Scientist: The target is an Sm domain-containing protein from Candidatus Hadarchaeia: MAEESRAEPEKETQVDLEKFLNVTVVVSAKDGRKFRGKLTQYDGHMNLVLEEAEELSSEGPAAKHKLILIKGGNVSAISV

The starting antibody Fv, numbered sequentially along each chain, is: VH: QVQLVQSGAEVKKPGSSVKVSCKASGGNFRKTTISWVRQAPGQGLEWMGSIKVKYGKPNYAQKFQGRVTITADESTSTAYMELSSLRSEDTAVYYCARKFQIITDHWGQGTLVTVSS VL: DIQMTQSPSSVSASVGDRVTITCRASQGIDDFLNWYQQKPGKAPKLLIYAADDLHSGVPSRFSGSGSGTDFTLTISSLQPEDFATYYCQQDYSLITFGQGTKVEIK

Computed backbone of the complex, before any changes:
Amino acid sequence: MAEESRAEPEKETQVDLEKFLNVTVVVSAKDGRKFRGKLTQYDGHMNLVLEEAEELSSEGPAAKHKLILIKGGNVSAISV
Amino acid sequence: QVQLVQSGAEVKKPGSSVKVSCKASGGNFRKTTISWVRQAPGQGLEWMGSIKVKYGKPNYAQKFQGRVTITADESTSTAYMELSSLRSEDTAVYYCARKFQIITDHWGQGTLVTVSS
Amino acid sequence: DIQMTQSPSSVSASVGDRVTITCRASQGIDDFLNWYQQKPGKAPKLLIYAADDLHSGVPSRFSGSGSGTDFTLTISSLQPEDFATYYCQQDYSLITFGQGTKVEIK
């Protein structure tokens, strides 16, 4: 069996993130921010890496990120 | 369990090349990035380059551009690093390291390359 | 190129001491910062990834903090097995390591 991902079990994830790889998603953070970008990396703790991300809830000019890491503890929802 | 086993120590003359192998067992080699990191005696860690195995396209540190070639062979689950035009300053332990998803948590045992006349 | 500068270069400390190591990036790297421990003759070992996530099997006396350009590794109560060299490493753009911080016995 290809248990290639980890040296020991990671915390259980309730979302199958593999199907969202390389897909533009909208991530809602628990702190009220929302980000739209291409999901390129994740882990079992719901840490998410978005490429070419745009912060949708910014006041004034939209914040843009070439690369952003969203900590899993701050993720409330993921949508397309 | 994931394991990275590197080829044995090498002694090389200046001007020659060395090719170090890094064989992965366990896990999904195709979905990993293999990095090469060296450490000269008494010195810190120095990144040389990486390869995303699935795409076969390496990235190199500017310092090594033109002298280093990094490749991966999925059929043998093995990554390679070749360093050319060796100088005494290239004497170091060379490590491979595996990144899966966000985490780089597996390292090879290191390969000592000694460059001397 | 993103330069990573660690402080201090070395720490002389006793068992039970609180040890703090800092790492500064020359530009913003968000949370793309890892911490490694290395003992002589051994490969580096991952301690912290994504700035503050403790890797599996790493004792809870290790913690990471920071975001952007300024990052900290803290050992809350130094143990005999913690005498080692510590490196920060960014992977926001390519990969660079700090120069290392040697923690040695006083």

All the structures and binding effects here come from computation rather than measurement.

What does heavy-chain Ile102Val do?

Colleague: That variant ranks far lower. Ile102, in CDR-H3, rests against the target's Tyr42, Asp43, Asn47 and Val49, and with valine there is no reliable predicted pose. Valine is just one carbon smaller, so this patch probably needs the longer side chain's reach. We keep the start as the working design.

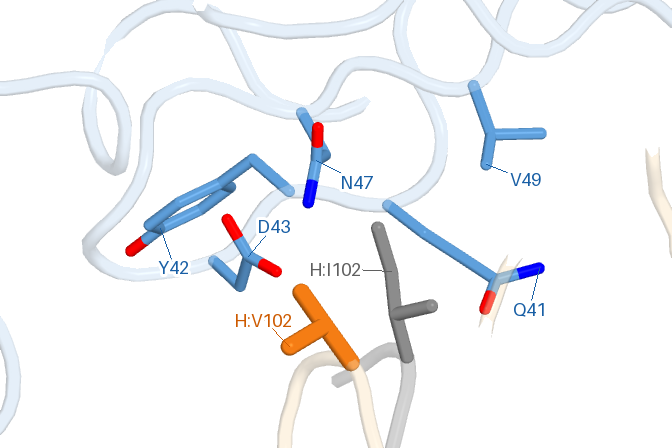
Heavy-chain Ile102Val near target Tyr42, Asp43, Asn47 and Val49, with the old side chain gray, the new one orange and target residues blue. Only one of the repeated predictions is pictured each time, with dashes for its possible hydrogen bonds; the text follows the consensus of the predictions, so the two can differ.

Scientist: What about light-chain Tyr92Val?

Colleague: It ranks lower. Tyr92, in CDR-L3, lies against the target's Leu67, whereas the valine variant has no clear placement on the target. A broad ring can cover a leucine in a way that a short, branched side chain presumably cannot. Tyrosine stays.

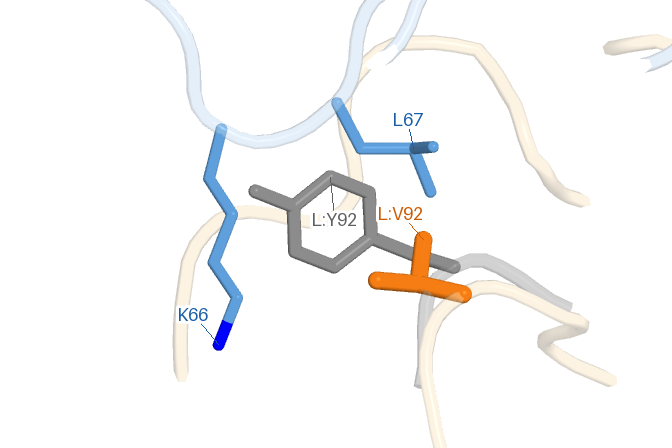
Light-chain Tyr92Val beside target Lys66 and Leu67.

Scientist: And light-chain Ile95Pro, in the same loop?

Colleague: The ranking is about the same. Neither isoleucine nor proline makes lasting contact with the target here. The loop seems to tolerate proline's restricted backbone, but nothing is gained, so the replacement is not kept.

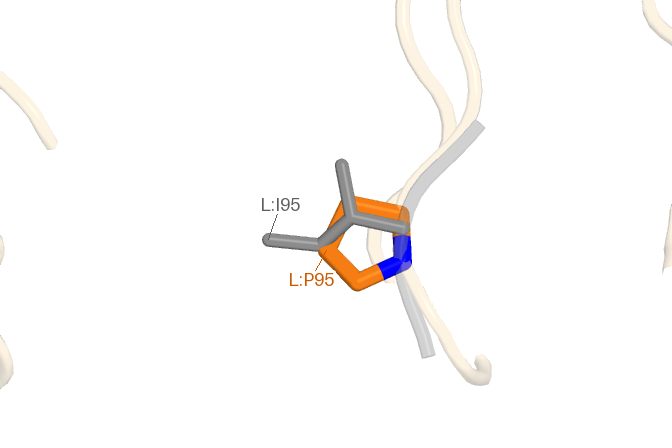
Light-chain Ile95Pro, with no target residue close enough to show.

Scientist: How does light-chain Phe32Tyr fare?

Colleague: Far lower than the working design. Phe32, in CDR-L1, nestles against a hydrophobic cluster of the target's Val49, Leu67, Ile68 and Leu69. Tyrosine adds only a hydroxyl, yet no dependable pose emerges. That group may be too bulky for the space, or costly to bury without a hydrogen-bond partner.

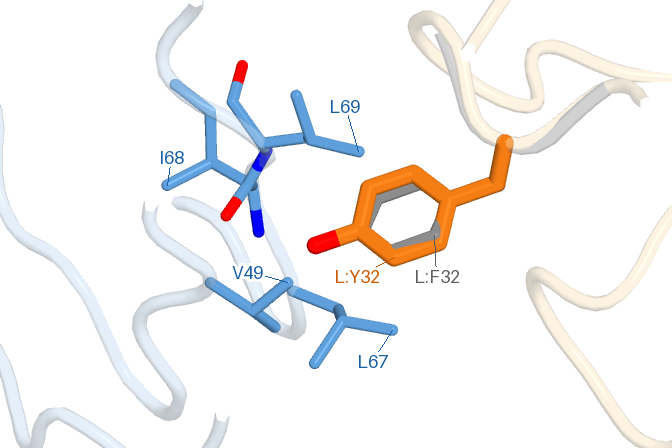
Light-chain Phe32Tyr overlaid on the earlier pose, among target Val49, Leu67, Ile68 and Leu69.

Scientist: Suppose we combine light-chain Tyr49Arg and Ser56Thr.

Colleague: The pair ranks far lower. Tyr49, a framework residue, grazes the target's Asp43, His45, Asn47 and Lys71, while Ser56 in CDR-L2 touches the target's Glu8. The variant cannot be placed with confidence. Arginine would bring a flexible positive side chain near that lysine, which might be unfavorable, but the two effects cannot be separated. Neither is kept.

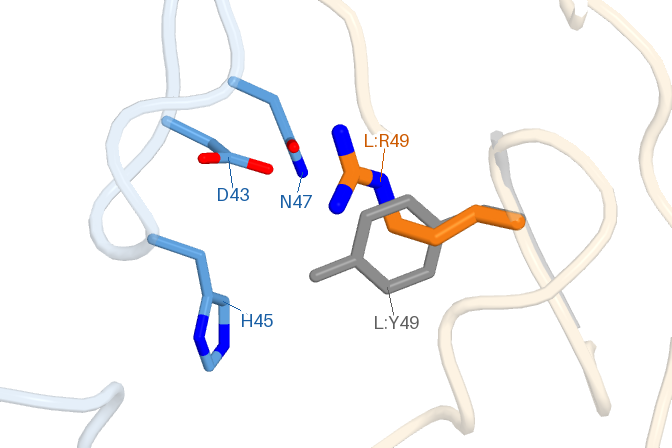
Light-chain Tyr49Arg overlaid on the earlier pose, near target Asp43, His45 and Asn47.

Scientist: What happens with light-chain Phe32Asn?

Colleague: This one also ranks far lower, and its pose is uncertain. Asparagine offers a small polar amide where the phenyl ring met the target's Val49, Leu67, Ile68 and Leu69. Taken with the tyrosine result, this suggests that the cluster needs a large, wholly nonpolar partner.

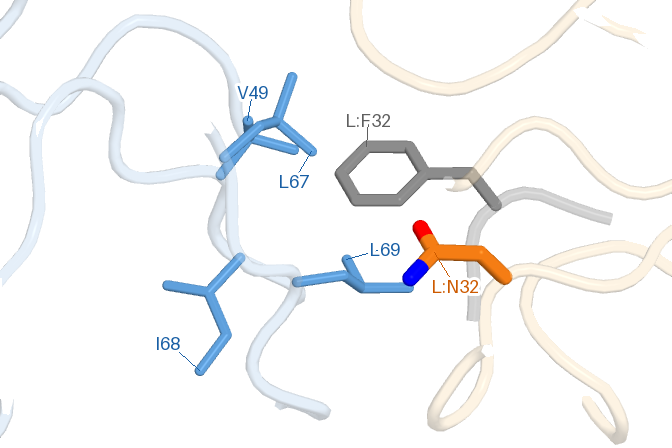
Light-chain Phe32Asn facing target Val49, Leu67, Ile68 and Leu69.

Scientist: What about light-chain Asp31Tyr together with Asp53Trp?

Colleague: Together they rank about level with the working design. In CDR-L1, Asp31 only brushes the target's Leu69 and Lys71, and tyrosine packs against both. In CDR-L2, Asp53 has a hydrogen bond to the target's Asn47 and a salt bridge to Lys71. Tryptophan gives those up to lie against the target's His45 and hydrogen-bond with it.

The pose shifts too: light-chain Tyr49 gains a hydrogen bond to the target's Asp43, and light-chain Ala50 loses touch with Leu69. Gains and losses may be cancelling, and the pair is not adopted.

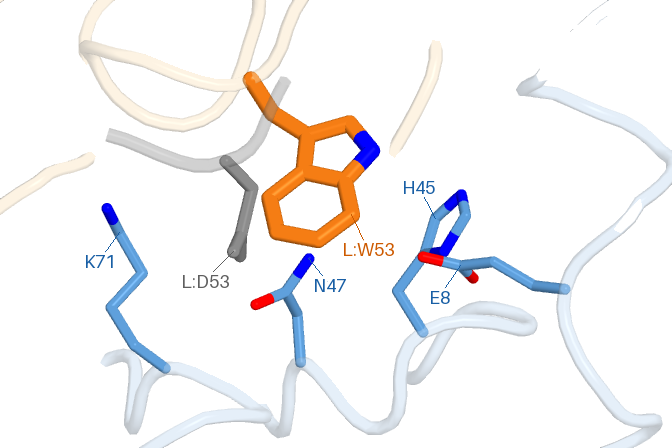
Light-chain Asp53Trp with target Glu8, His45, Asn47 and Lys71.

Scientist: And light-chain Tyr49Leu with Asp53Glu?

Colleague: That combination falls far lower in the ranking, with no trustworthy pose. Leucine removes the ring and hydroxyl near the target's Asp43 and His45. Glutamate keeps the negative charge, but its extra carbon could misalign the bonds that aspartate makes to the target's Asn47 and Lys71. Either replacement could be responsible.

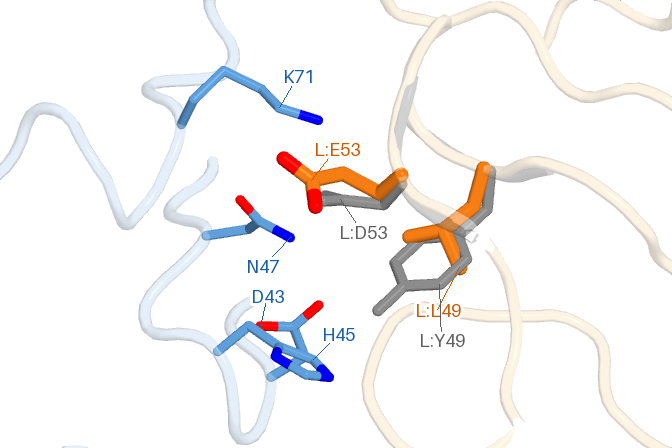
Light-chain Tyr49Leu and Asp53Glu overlaid on the earlier pose, near target Asp43, His45, Asn47 and Lys71.

Scientist: What does light-chain Asp31Tyr do alone?

Colleague: It ranks far higher and becomes the working design. Aspartate's glancing contact with the target's Leu69 and Lys71 gives way to real packing on both. Lysine has a long hydrocarbon stem beneath its charged tip, so a ring can plausibly cover that stem and the leucine together. The comparison also implies that Asp53Trp offset this benefit in the earlier pair.

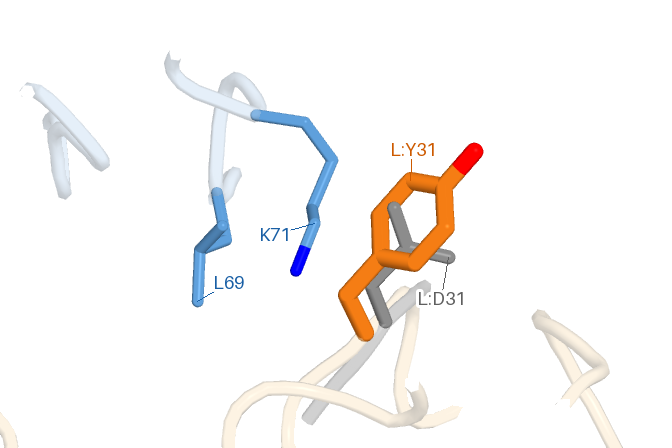
Light-chain Asp31Tyr against target Leu69 and Lys71.

Scientist: From there, what about heavy-chain Ile102Leu with light-chain Asp53Thr?

Colleague: The variant ranks higher, and both replacements join the working design. Leucine retains the packing on the target's Tyr42, Asp43, Asn47 and Val49, though not a contact with Gln41 that isoleucine has in the preceding design. Threonine preserves the hydrogen bond to the target's Asn47, trades the Lys71 salt bridge for a hydrogen bond, and adds packing on His45.

As the pose adjusts, heavy-chain Gln101 in CDR-H3 leaves the target's Asp43 and hydrogen-bonds to the backbone of Tyr42. Light-chain Tyr49 settles against Asp43 and loses a hydrogen bond to His45. The overall fit may be better, but neither replacement can take sole credit.

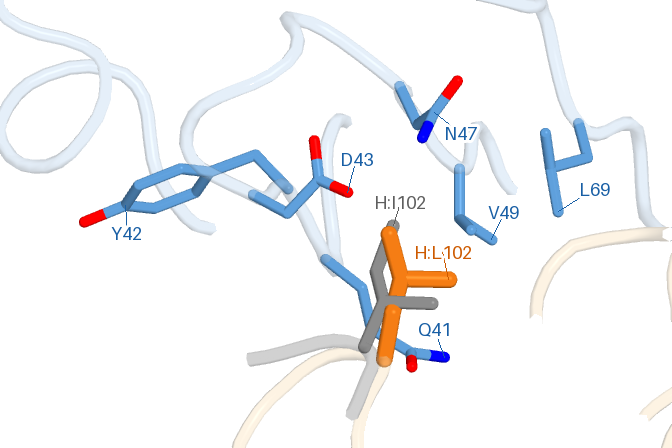
Heavy-chain Ile102Leu among target Gln41, Tyr42, Asp43, Asn47, Val49 and Leu69.

Scientist: How about light-chain Tyr31Glu?

Colleague: Glutamate ranks far lower. It still touches the target's Lys71 but loses Leu69. The binder shifts, heavy-chain Gln101 loses its bond to the target's Tyr42 backbone, and light-chain Thr53 comes away from His45 and Asn47. An opposite charge near the lysine apparently cannot make up for the ring's packing, so tyrosine stays.

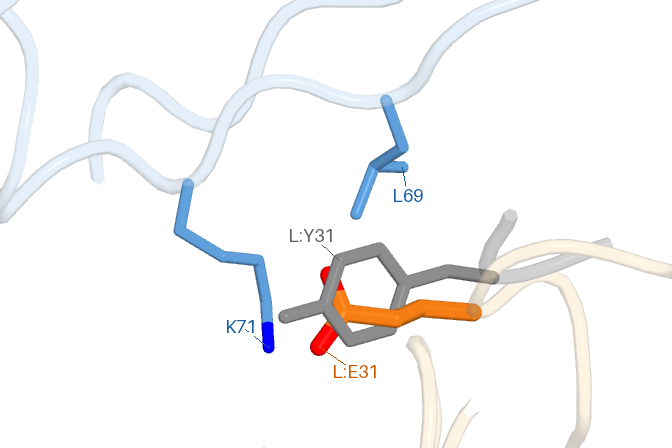
Light-chain Tyr31Glu near target Leu69 and Lys71.

Scientist: What comes of light-chain Ala50Val plus Thr53Ile?

Colleague: A far lower rank. Ala50, in CDR-L2, touches the target's Leu69 and hydrogen-bonds to Lys71 through its own backbone. Valine packs on both but loses that bond. Isoleucine has no hydroxyl, so threonine's bonds to the target's Asn47 and Lys71 disappear, along with the His45 packing, leaving only a faint touch on Asn47.

In the shifted pose, heavy-chain Gln101 swaps its bond to the target's Tyr42 for contact with Asp43, heavy-chain Leu102 leaves Val49, and light-chain Tyr49 loses its hydrogen bond to Asp43. Crowding or lost polar bonds could explain the drop, and neither replacement is kept.

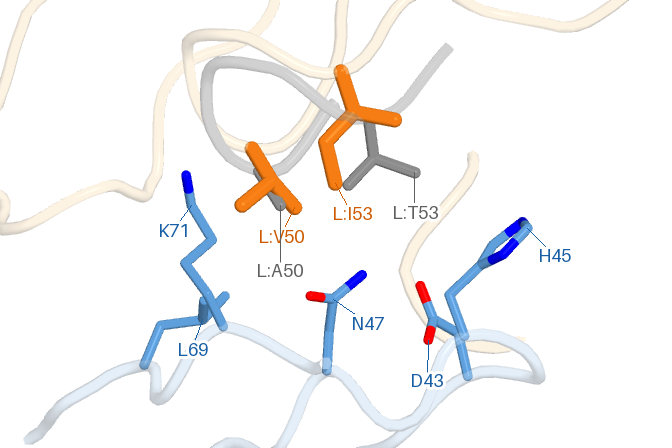
Light-chain Ala50Val and Thr53Ile with target Asp43, His45, Asn47, Leu69 and Lys71.

Scientist: And light-chain Asp52Arg?

Colleague: That ranks far lower, and the prediction yields no convincing pose. Asp52, in CDR-L2, forms a salt bridge with the target's Lys71. Arginine removes the attraction and puts a bulky positive group beside a positive partner, which probably repels it. Aspartate remains.

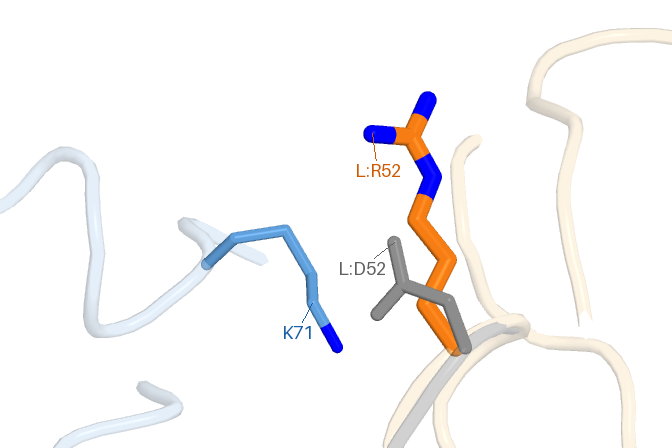
Light-chain Asp52Arg overlaid on the earlier pose, beside target Lys71.

Scientist: What about heavy-chain Val53Ile and Pro58Thr?

Colleague: They leave the rank essentially unchanged. Both positions are in CDR-H2, and neither engages the target consistently before or after, which likely explains the indifference. The working design stays as it is.

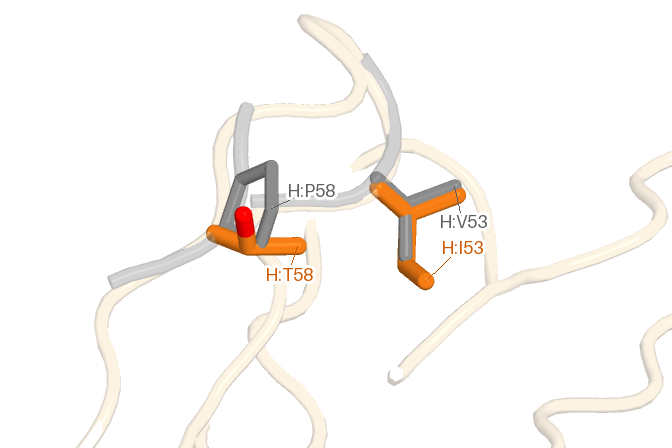
Heavy-chain Val53Ile and Pro58Thr, with no target residue near enough to show.

Scientist: Where does light-chain Tyr31Arg land?

Colleague: Far lower than tyrosine. Like glutamate, arginine keeps contact with the target's Lys71 and loses Leu69. The pose moves, with heavy-chain Leu102 leaving the target's Val49 and heavy-chain Gln101 exchanging its Tyr42 bond for contact with Asp43. Since both charges do poorly, the ring's coverage of the leucine is probably what matters.

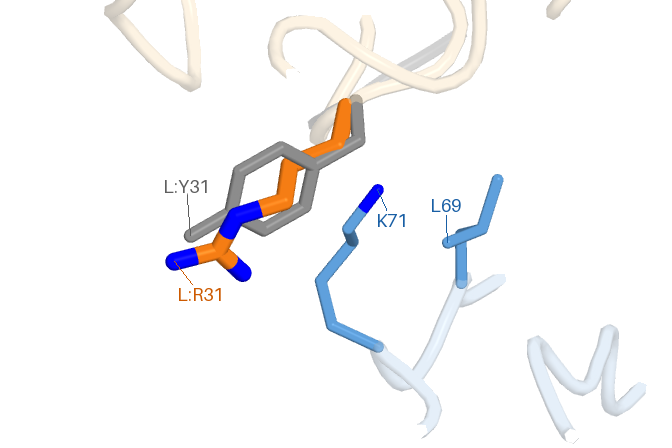
Light-chain Tyr31Arg near target Leu69 and Lys71.

Scientist: Suppose light-chain Phe32Ala is paired with Tyr49His.

Colleague: The two together rank far lower. Of the hydrophobic cluster that phenylalanine covers, alanine just grazes the target's Leu69. Histidine retains tyrosine's hydrogen bond to the target's Asp43 but not its packing there.

The binder repositions, bringing light-chain Asp30 against the target's Leu69 and light-chain Ala50 against Lys71, while heavy-chain Gln101 again trades its Tyr42 bond for contact with Asp43. The new contacts do not seem to compensate, though this pair alone cannot apportion the loss.

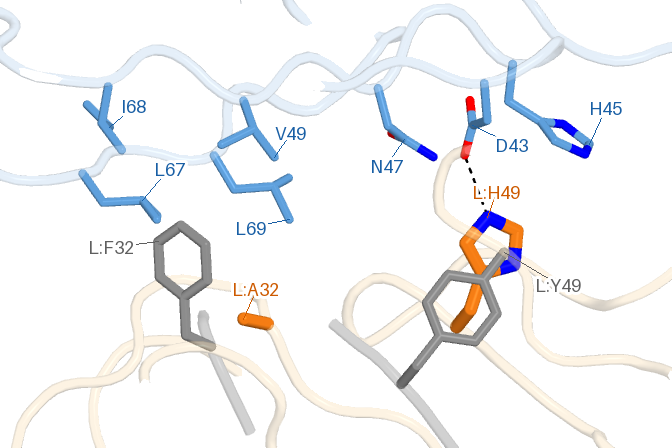
Light-chain Phe32Ala and Tyr49His with target Asp43, His45, Asn47, Val49, Leu67, Ile68 and Leu69.

Scientist: And light-chain Tyr49His by itself?

Colleague: It ranks roughly even with the working design, so tyrosine is retained. Histidine again holds the hydrogen bond to the target's Asp43 without the packing, and the pose shifts with the same trade at heavy-chain Gln101. Those changes therefore appear tolerable, which points to Phe32Ala as the main cause of the previous drop.

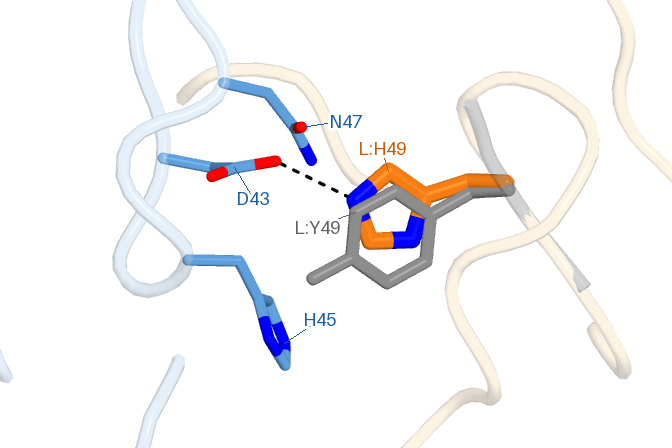
Light-chain Tyr49His near target Asp43, His45 and Asn47, with the old binder overlaid on the new pose.

Scientist: Which design is best overall?

Colleague: The one carrying light-chain Asp31Tyr and Asp53Thr with heavy-chain Ile102Leu. It ranks far higher than the start, and its interface is predicted with confidence. Its sequence is: VH: QVQLVQSGAEVKKPGSSVKVSCKASGGNFRKTTISWVRQAPGQGLEWMGSIKVKYGKPNYAQKFQGRVTITADESTSTAYMELSSLRSEDTAVYYCARKFQLITDHWGQGTLVTVSS VL: DIQMTQSPSSVSASVGDRVTITCRASQGIDYFLNWYQQKPGKAPKLLIYAADTLHSGVPSRFSGSGSGTDFTLTISSLQPEDFATYYCQQDYSLITFGQGTKVEIK

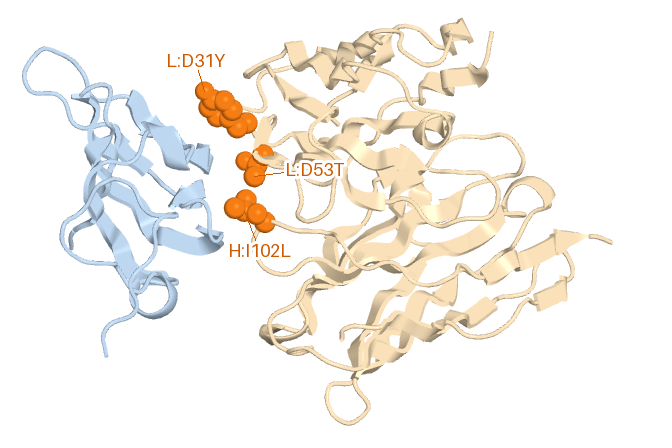
The whole final complex, with the target pale blue, the binder pale orange and side chains that differ from the start as orange spheres.

Scientist: So what does this target want from a binder?

Colleague: The predictions favor close-fitting cover for its hydrophobic strand residues. That means phenylalanine at light-chain 32 on the target's Val49 and Leu67 through Leu69, tyrosine at light-chain 31 across Leu69 and Lys71, and tyrosine at light-chain 92 on Leu67. Heavy-chain 102 needs leucine or isoleucine against the target's Tyr42, Asp43, Asn47 and Val49.

Around that core they favor well-placed polar groups: aspartate at light-chain 52 for the target's Lys71, threonine or aspartate at light-chain 53 for Asn47 and Lys71, and tyrosine or histidine at light-chain 49 for Asp43. The modelled interface also keeps bonds from heavy-chain Lys31 to the target's Glu18, heavy-chain Lys99 to Gln41, and light-chain Asp30 to the Leu69 backbone, though no variant tests them.

The predictions argue against shrinking the hydrophobic side chains, adding polarity at light-chain 32, putting either charge at light-chain 31, making light-chain 52 positive, or placing bulkier nonpolar residues at light-chain 50 and 53 together.